Designing a nanobody against GrlR

The target is GrlR, a negative regulator of type III secretion, from Geothermobacter hydrogeniphilus: MIEGLWTGEWDSTVLGQSGEGAGVFIFRDGRIYGGSARYYFFGEYHLAGEQVRATLLISHYSGPPSGLLGPVDEGQICLVGTLAGDEMVLKTGEQDEAFSLAARLVKRTGISR

The starting nanobody, numbered sequentially like the target: QVKLQESGGGLVQPGESLTLSCAVSVRDFRILVLGWYRQAPGKQREMVASISSRGYTEYLDSVKGRFTVSRDNTKNTVKLQMNSLKPEDTAIYYCNAYANRRTRFRQYWGQGTQVTVSS

In silico complex, binder last:
Amino acid sequence: MIEGLWTGEWDSTVLGQSGEGAGVFIFRDGRIYGGSARYYFFGEYHLAGEQVRATLLISHYSGPPSGLLGPVDEGQICLVGTLAGDEMVLKTGEQDEAFSLAARLVKRTGISR
Amino acid sequence: QVKLQESGGGLVQPGESLTLSCAVSVRDFRILVLGWYRQAPGKQREMVASISSRGYTEYLDSVKGRFTVSRDNTKNTVKLQMNSLKPEDTAIYYCNAYANRRTRFRQYWGQGTQVTVSS
């Protein structure tokens, strides 16, 4: 079940420079909400079997812009990957000279009604 | 389509100042990260200064305190004020813009303007 509270760690490359980060995300009802120390996130996901497709809007809110989007203050990314139990691996679906990202997420708890 | 046009380059003496300007033709100037890169003969292009959409700046260590990047969101321009110029600042200076558009990251370059500081 994909619904729950997830923690994620990622590596990104922006304009040839590597970055890394971590954050917390809620997946529920086809929507994603989350944050890290410098960025907040919201978006949508679609699950087909074990295949995950997500579109995230990402916005810088704190400190210098760095890591996830490099110098960019806000952006939209598309991620694809797989769900396996309490783990999920996502990456950018298309090679882009200017940007790539790979993330590993772990579900920490389900969501109660 | 995004177009960038630099101006303000030239020949100066050590210790003098120049202001580079870049006019950016684009629909959404405010979302751009803008910057200046330079390339001297036989060297790799290097970032000199950048300014984010919210005004955060970053500088190459060797130009800190001498160069200032600024942007004017009403005139769609980015400027580089270069003070206390040295012969090692001699290079072609390129305006750069970078943004995310429709899940794609895009980078745009101007044609460059020559700055020469005589020795």

Every structure and outcome here comes from computation, and no binding was measured.

1. What happens with Y56R+F105L? The binder's Tyr56, in CDR2, rests against target Pro64 and Pro65, while its Phe105, in CDR3, meets target Leu69, Val72, Ile77 and Phe99. The variant ranks worse than the start. It cannot be placed reliably on the target, leaving no contacts to interpret.

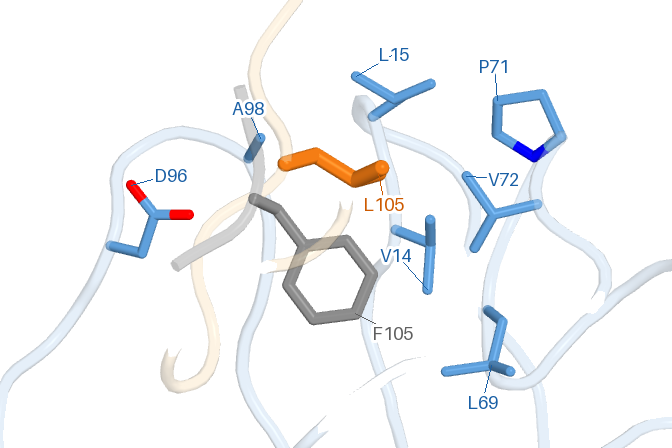
F105L near target Leu69, Val72 and Ala98, with the old side chain gray, the new one orange and target residues blue. Dashes in these pictures mark polar contacts in a single prediction; some don't hold up in repeat predictions, and the text doesn't count them.

2. How does F105L fare alone, changing only the ring in that hydrophobic patch? It also ranks worse, again without a dependable binding position. Leucine is greasy too, but probably too small to replace the broad aromatic surface.

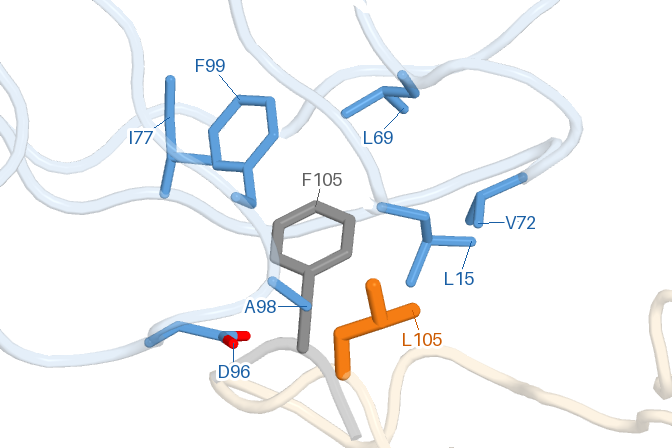
F105L with target Leu69, Val72, Ile77 and Phe99.

3. What about D28I+N100Q? The binder's Asp28, in CDR1, has no lasting target contact; its Asn100, in CDR3, touches target Gly75 and Gln76 and hydrogen-bonds to the latter's backbone. This variant ranks far better and becomes the current lead. Gln100 keeps that bond, and Ile28 stays off the target. Binder Leu32 now reaches target Val72, Thr103 reaches Cys78, and Tyr98 bonds to Ala98's backbone, while some contacts of binder Tyr98 and Phe105 lapse. The longer amide may let CDR3 settle differently, but neither swap can be credited alone.

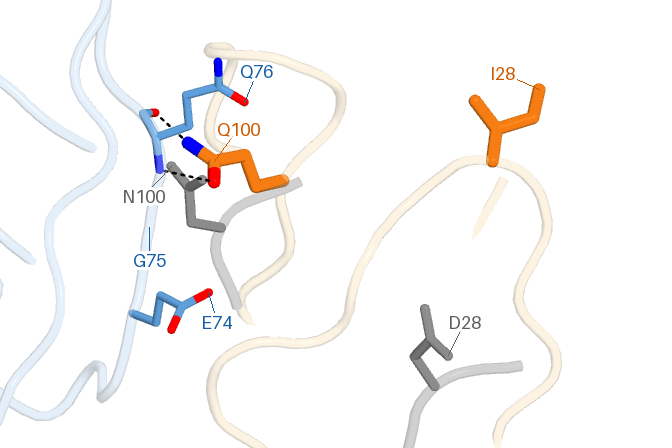
N100Q and D28I, with target Glu74, Gly75 and Gln76.

4. What does Y98F do? The binder's Tyr98, in CDR3, lies against target Val14, Leu15, Val72 and Ala98, with that hydrogen bond to Ala98's backbone. The variant ranks better and takes over as the current lead. Phe98 loses the bond but keeps the same neighbors, and binder Gln107 gains contact with target Ala98. This nonpolar site seems to suit a plain ring, perhaps because burying a hydroxyl costs more than its bond repays.

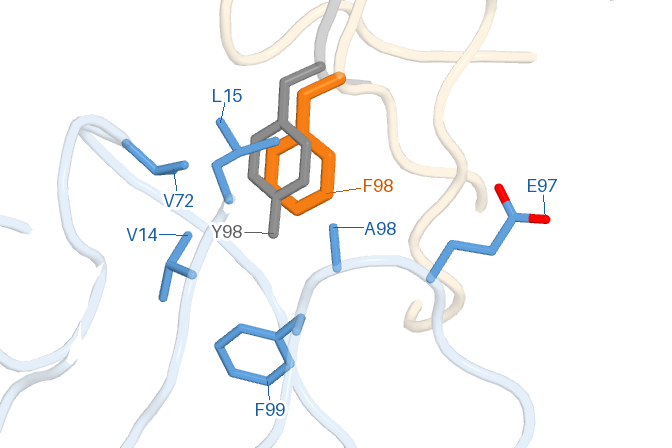
Y98F among target Val14, Leu15, Val72 and Ala98.

5. Does R102Y matter, where the binder's CDR3 arginine only grazes target Gln76? It ranks about the same and is not kept. Tyrosine is just as peripheral, which probably explains why such different side chains are interchangeable.

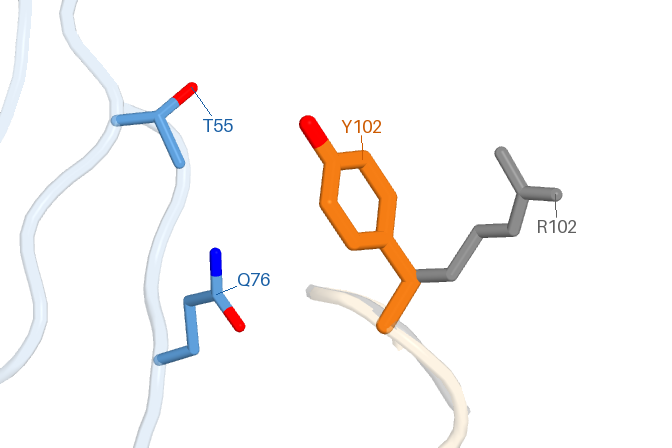
R102Y with target Thr55 and Gln76.

6. Where does S53N+Y56R+R104H land? In the binder, Ser53 hydrogen-bonds to target Asp73 through both backbone and side chain, Tyr56 leans on target Pro65, and Arg104 skims target Gln95 and Asp96. The variant ranks better, and all three swaps enter the current lead. Asn53 retains only the backbone bond, Arg56 still meets Pro65, and His104 remains marginal. These contacts do not explain the gain or show which swap supplies it.

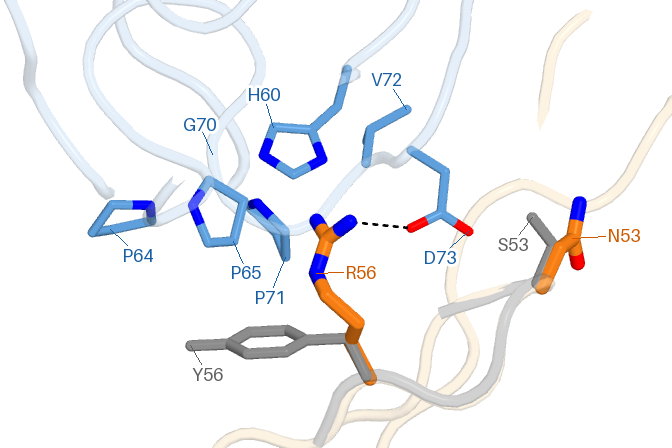
Y56R and S53N, with target Pro65, Pro71 and Asp73.

7. What follows from N53A, given that the binder's Asn53 holds target Asp73 through its backbone? The ranking is essentially unchanged, so the current lead stays. Ala53 makes the same bond, and binder Arg56 adds bonds to the backbones of target Gly70 and Pro71. The asparagine side chain appears dispensable.

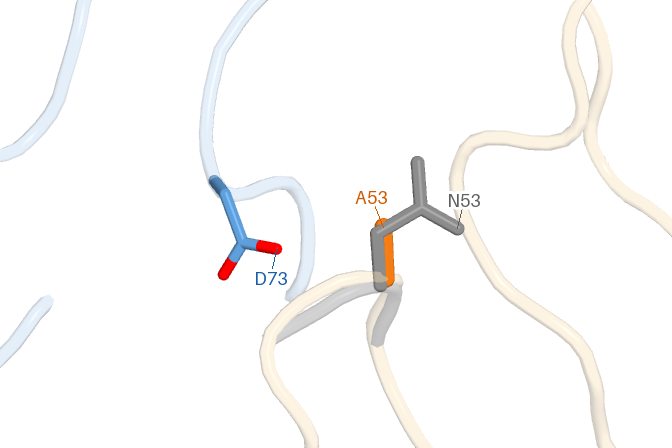
N53A beside target Asp73.

8. How does R30G+R54Q+F98L compare? The binder's Arg30 brushes target Glu74 and Gln76, and its Phe98 occupies the site around target Val14 and Leu15. Its Arg54, in CDR2, hydrogen-bonds to target Ser59 and the His60 backbone, holds Asp73, and forms a salt bridge with Glu74. The variant ranks far worse. Gly30 has no steady contact, Gln54 keeps only Asp73, and Leu98 keeps only Leu15. Losing both the polar network and the ring plausibly hurts, though their shares are unknown.

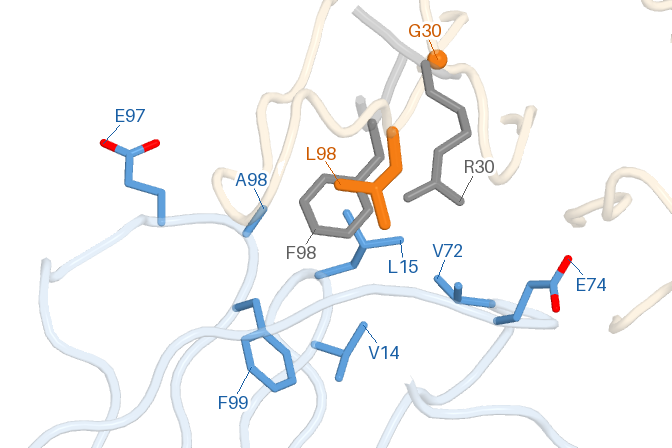
F98L and R30G, with target Val14, Leu15, Val72 and Glu74.

9. What comes of S52R, at a CDR2 serine that hydrogen-bonds to target Asp73? It ranks far worse than the current lead. Arg52 forms a salt bridge with Asp73, touches target Pro65 and Pro71 and bonds to the latter's backbone, but binder Asn53 loses its backbone bond to Asp73. The bulky side chain may push the loop out of register, a cost that extra contacts need not offset.

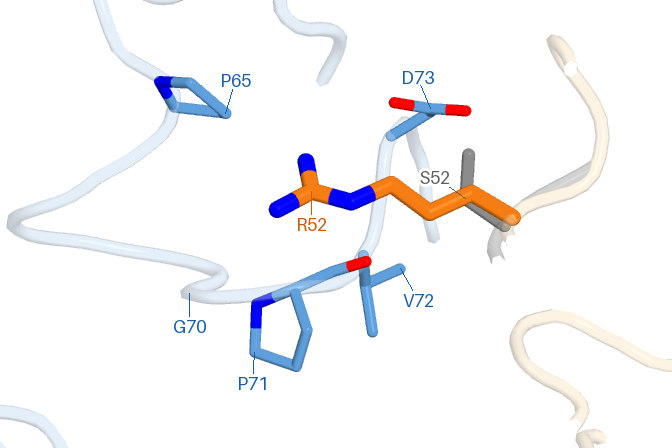
S52R with target Pro65, Pro71 and Asp73.

10. What is the effect of N53S+R54G+R106E? The binder's Asn53 bonds to target Asp73, its Arg54 spans target Ser59, His60, Asp73 and Glu74, and its Arg106 bonds to target Gln95's backbone and lies along Glu97. This combination ranks far worse. Ser53 and Gly54 bond only to Asp73, Glu106 loses steady contact, and binder Phe105 and Gln107 lose their backbone bonds to Glu97. A negative charge beside target Asp96 and Glu97 may repel CDR3, compounding the loss of Arg54.

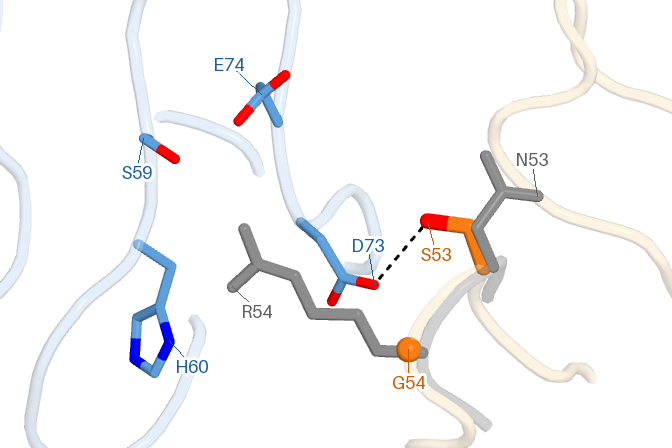
R54G and N53S, with target Ser59, His60, Asp73 and Glu74.

11. How about S50L+E58N+Q100H? The binder's Ser50 makes no stable contact, its Glu58 hydrogen-bonds to target Gln17, and its Gln100 bonds to target Gln76's backbone. The variant ranks worse. Leu50 reaches target Pro71 and His100 preserves the Gln76 bond, but Asn58 hardly meets Gln17, and binder Phe98 slips off target Val14. Those losses may outweigh the new contact, though no swap is isolated.

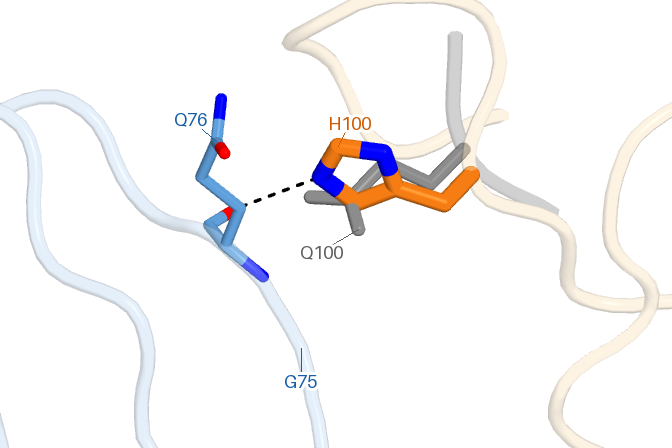
Q100H beside target Gly75 and Gln76.

12. What does R56H+F98I+F105L bring? The binder's Arg56 touches target Pro65, and its Phe98 covers target Val14, Leu15, Val72 and Ala98. Its Phe105 now sits against target Ile77, Asp96 and Phe99, with backbone bonds to Asp96 and Glu97. The result ranks far worse. His56 adds a bond to target Asp73, but Ile98 loses Val14 and Ala98, and Leu105 loses Ile77 and the Glu97 bond. The smaller side chains probably underfill both hydrophobic sites.

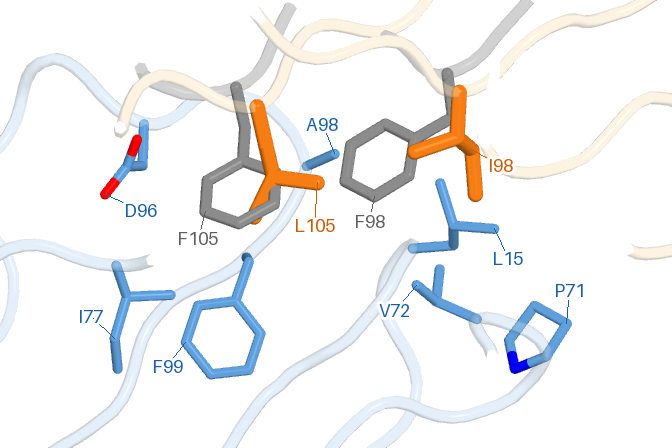
F105L and F98I, with target Leu15, Val72, Ile77 and Phe99.

13. And Q100R+F105L, changing the binder's amide at target Gln76 and its ring at target Ile77 and Phe99? The pair ranks far worse. Arg100 touches Gln76 without the backbone bond, Leu105 misses Ile77, and binder Thr103 lets go of both Gln76 and Ile77. CDR3 seems to loosen from this target strand, but since Leu105 already hurt alone, the arginine's share is uncertain.

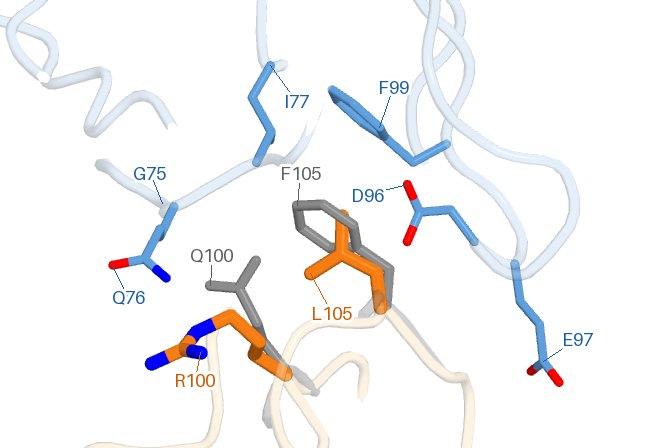
F105L and Q100R, with target Gln76, Ile77 and Phe99.

14. What does R54G do by itself to the binder's links with target Ser59, His60, Asp73 and Glu74? It ranks worse. Only the backbone bond to Asp73 survives, suggesting that arginine's reach and positive charge contribute to predicted binding. Glycine may also make the loop floppier.

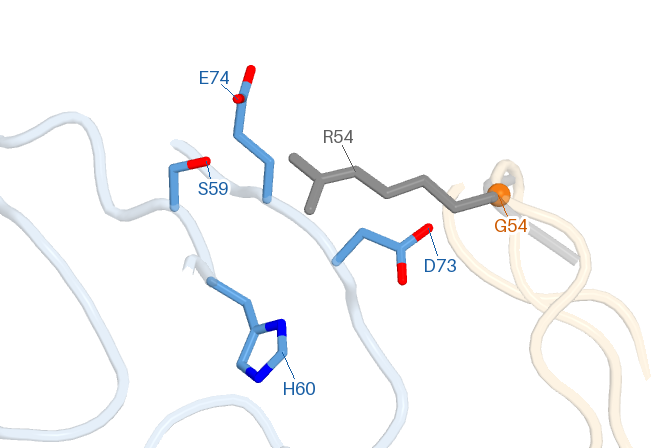
R54G with target Ser59, His60, Asp73 and Glu74.

15. What if I28D+R56Y+H104R restores three starting residues? The binder's Ile28 is off the target, its Arg56 meets target Pro65, and its His104 lightly touches target Gln95 and Asp96. The variant ranks far worse. Asp28 stays unengaged, Tyr56 adds target His60, and Arg104 gains a salt bridge with target Glu94 and a bond to Gln95's backbone. Yet binder Leu32 loses target Val72, Val33 loses Leu15, and Ser52 loses Asp73. The binder may have shifted at the expense of these central contacts; which swap is responsible is unclear.

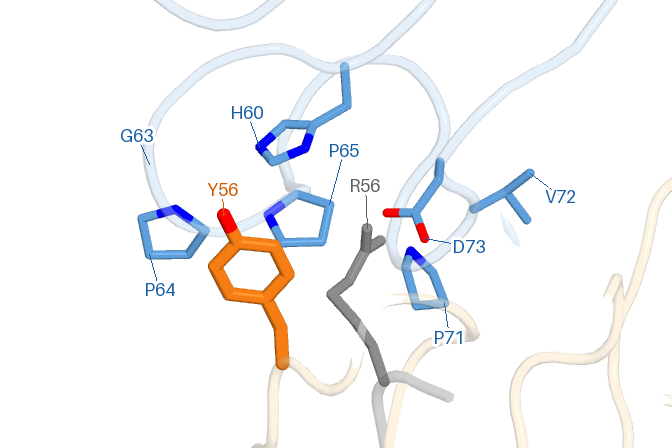
R56Y with target His60, Pro64 and Pro65.

16. How does F105V perform in place of the binder's ring against target Ile77, Asp96 and Phe99? It ranks far worse. Val105 touches only target Ala98 and Phe99, without the backbone bonds to Asp96 and Glu97, and binder Phe98 loses target Val14 and Val72. Short, branched valine probably cannot fill the site, unsettling the neighboring ring too.

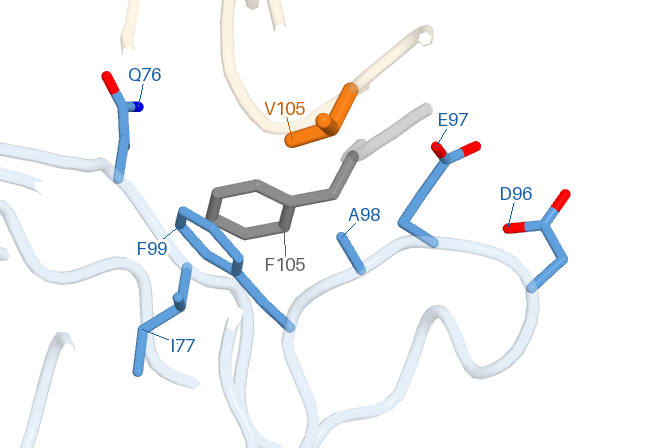
F105V with target Ile77, Asp96, Glu97 and Phe99.

The best design is variant 6, which carries D28I+S53N+Y56R+Y98F+N100Q+R104H, ranks far better than the start and has a confidently predicted interface: QVKLQESGGGLVQPGESLTLSCAVSVRIFRILVLGWYRQAPGKQREMVASISNRGRTEYLDSVKGRFTVSRDNTKNTVKLQMNSLKPEDTAIYYCNAFAQRRTHFRQYWGQGTQVTVSS

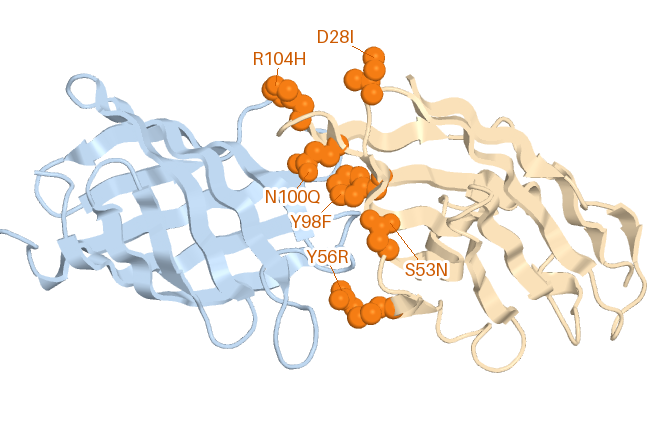
The final complex, with the target pale blue, the binder pale orange and side chains that differ from the start as orange spheres.

The predictions favor phenylalanine at two binder positions: 98, against target Val14, Leu15, Val72 and Ala98, and 105, against target Ile77 and Phe99. In CDR2 they favor a small serine at 52 for target Asp73, and arginine at 54 for target Ser59, His60 and Glu74. Binder position 53 works through its backbone and accepts alanine, while peripheral 102 accepts tyrosine.

With support only from combined swaps, they also favor binder Gln100 at target Gln76's backbone, Glu58 at target Gln17, Arg106 beside target Glu97, and keeping Ile28, Arg56 and His104 together. They disfavor smaller aliphatic replacements for the rings, a bulky arginine at 52, removing the side chain at 54 and, less certainly, a negative charge at 106. New salt bridges do not rescue variants that lose existing central contacts.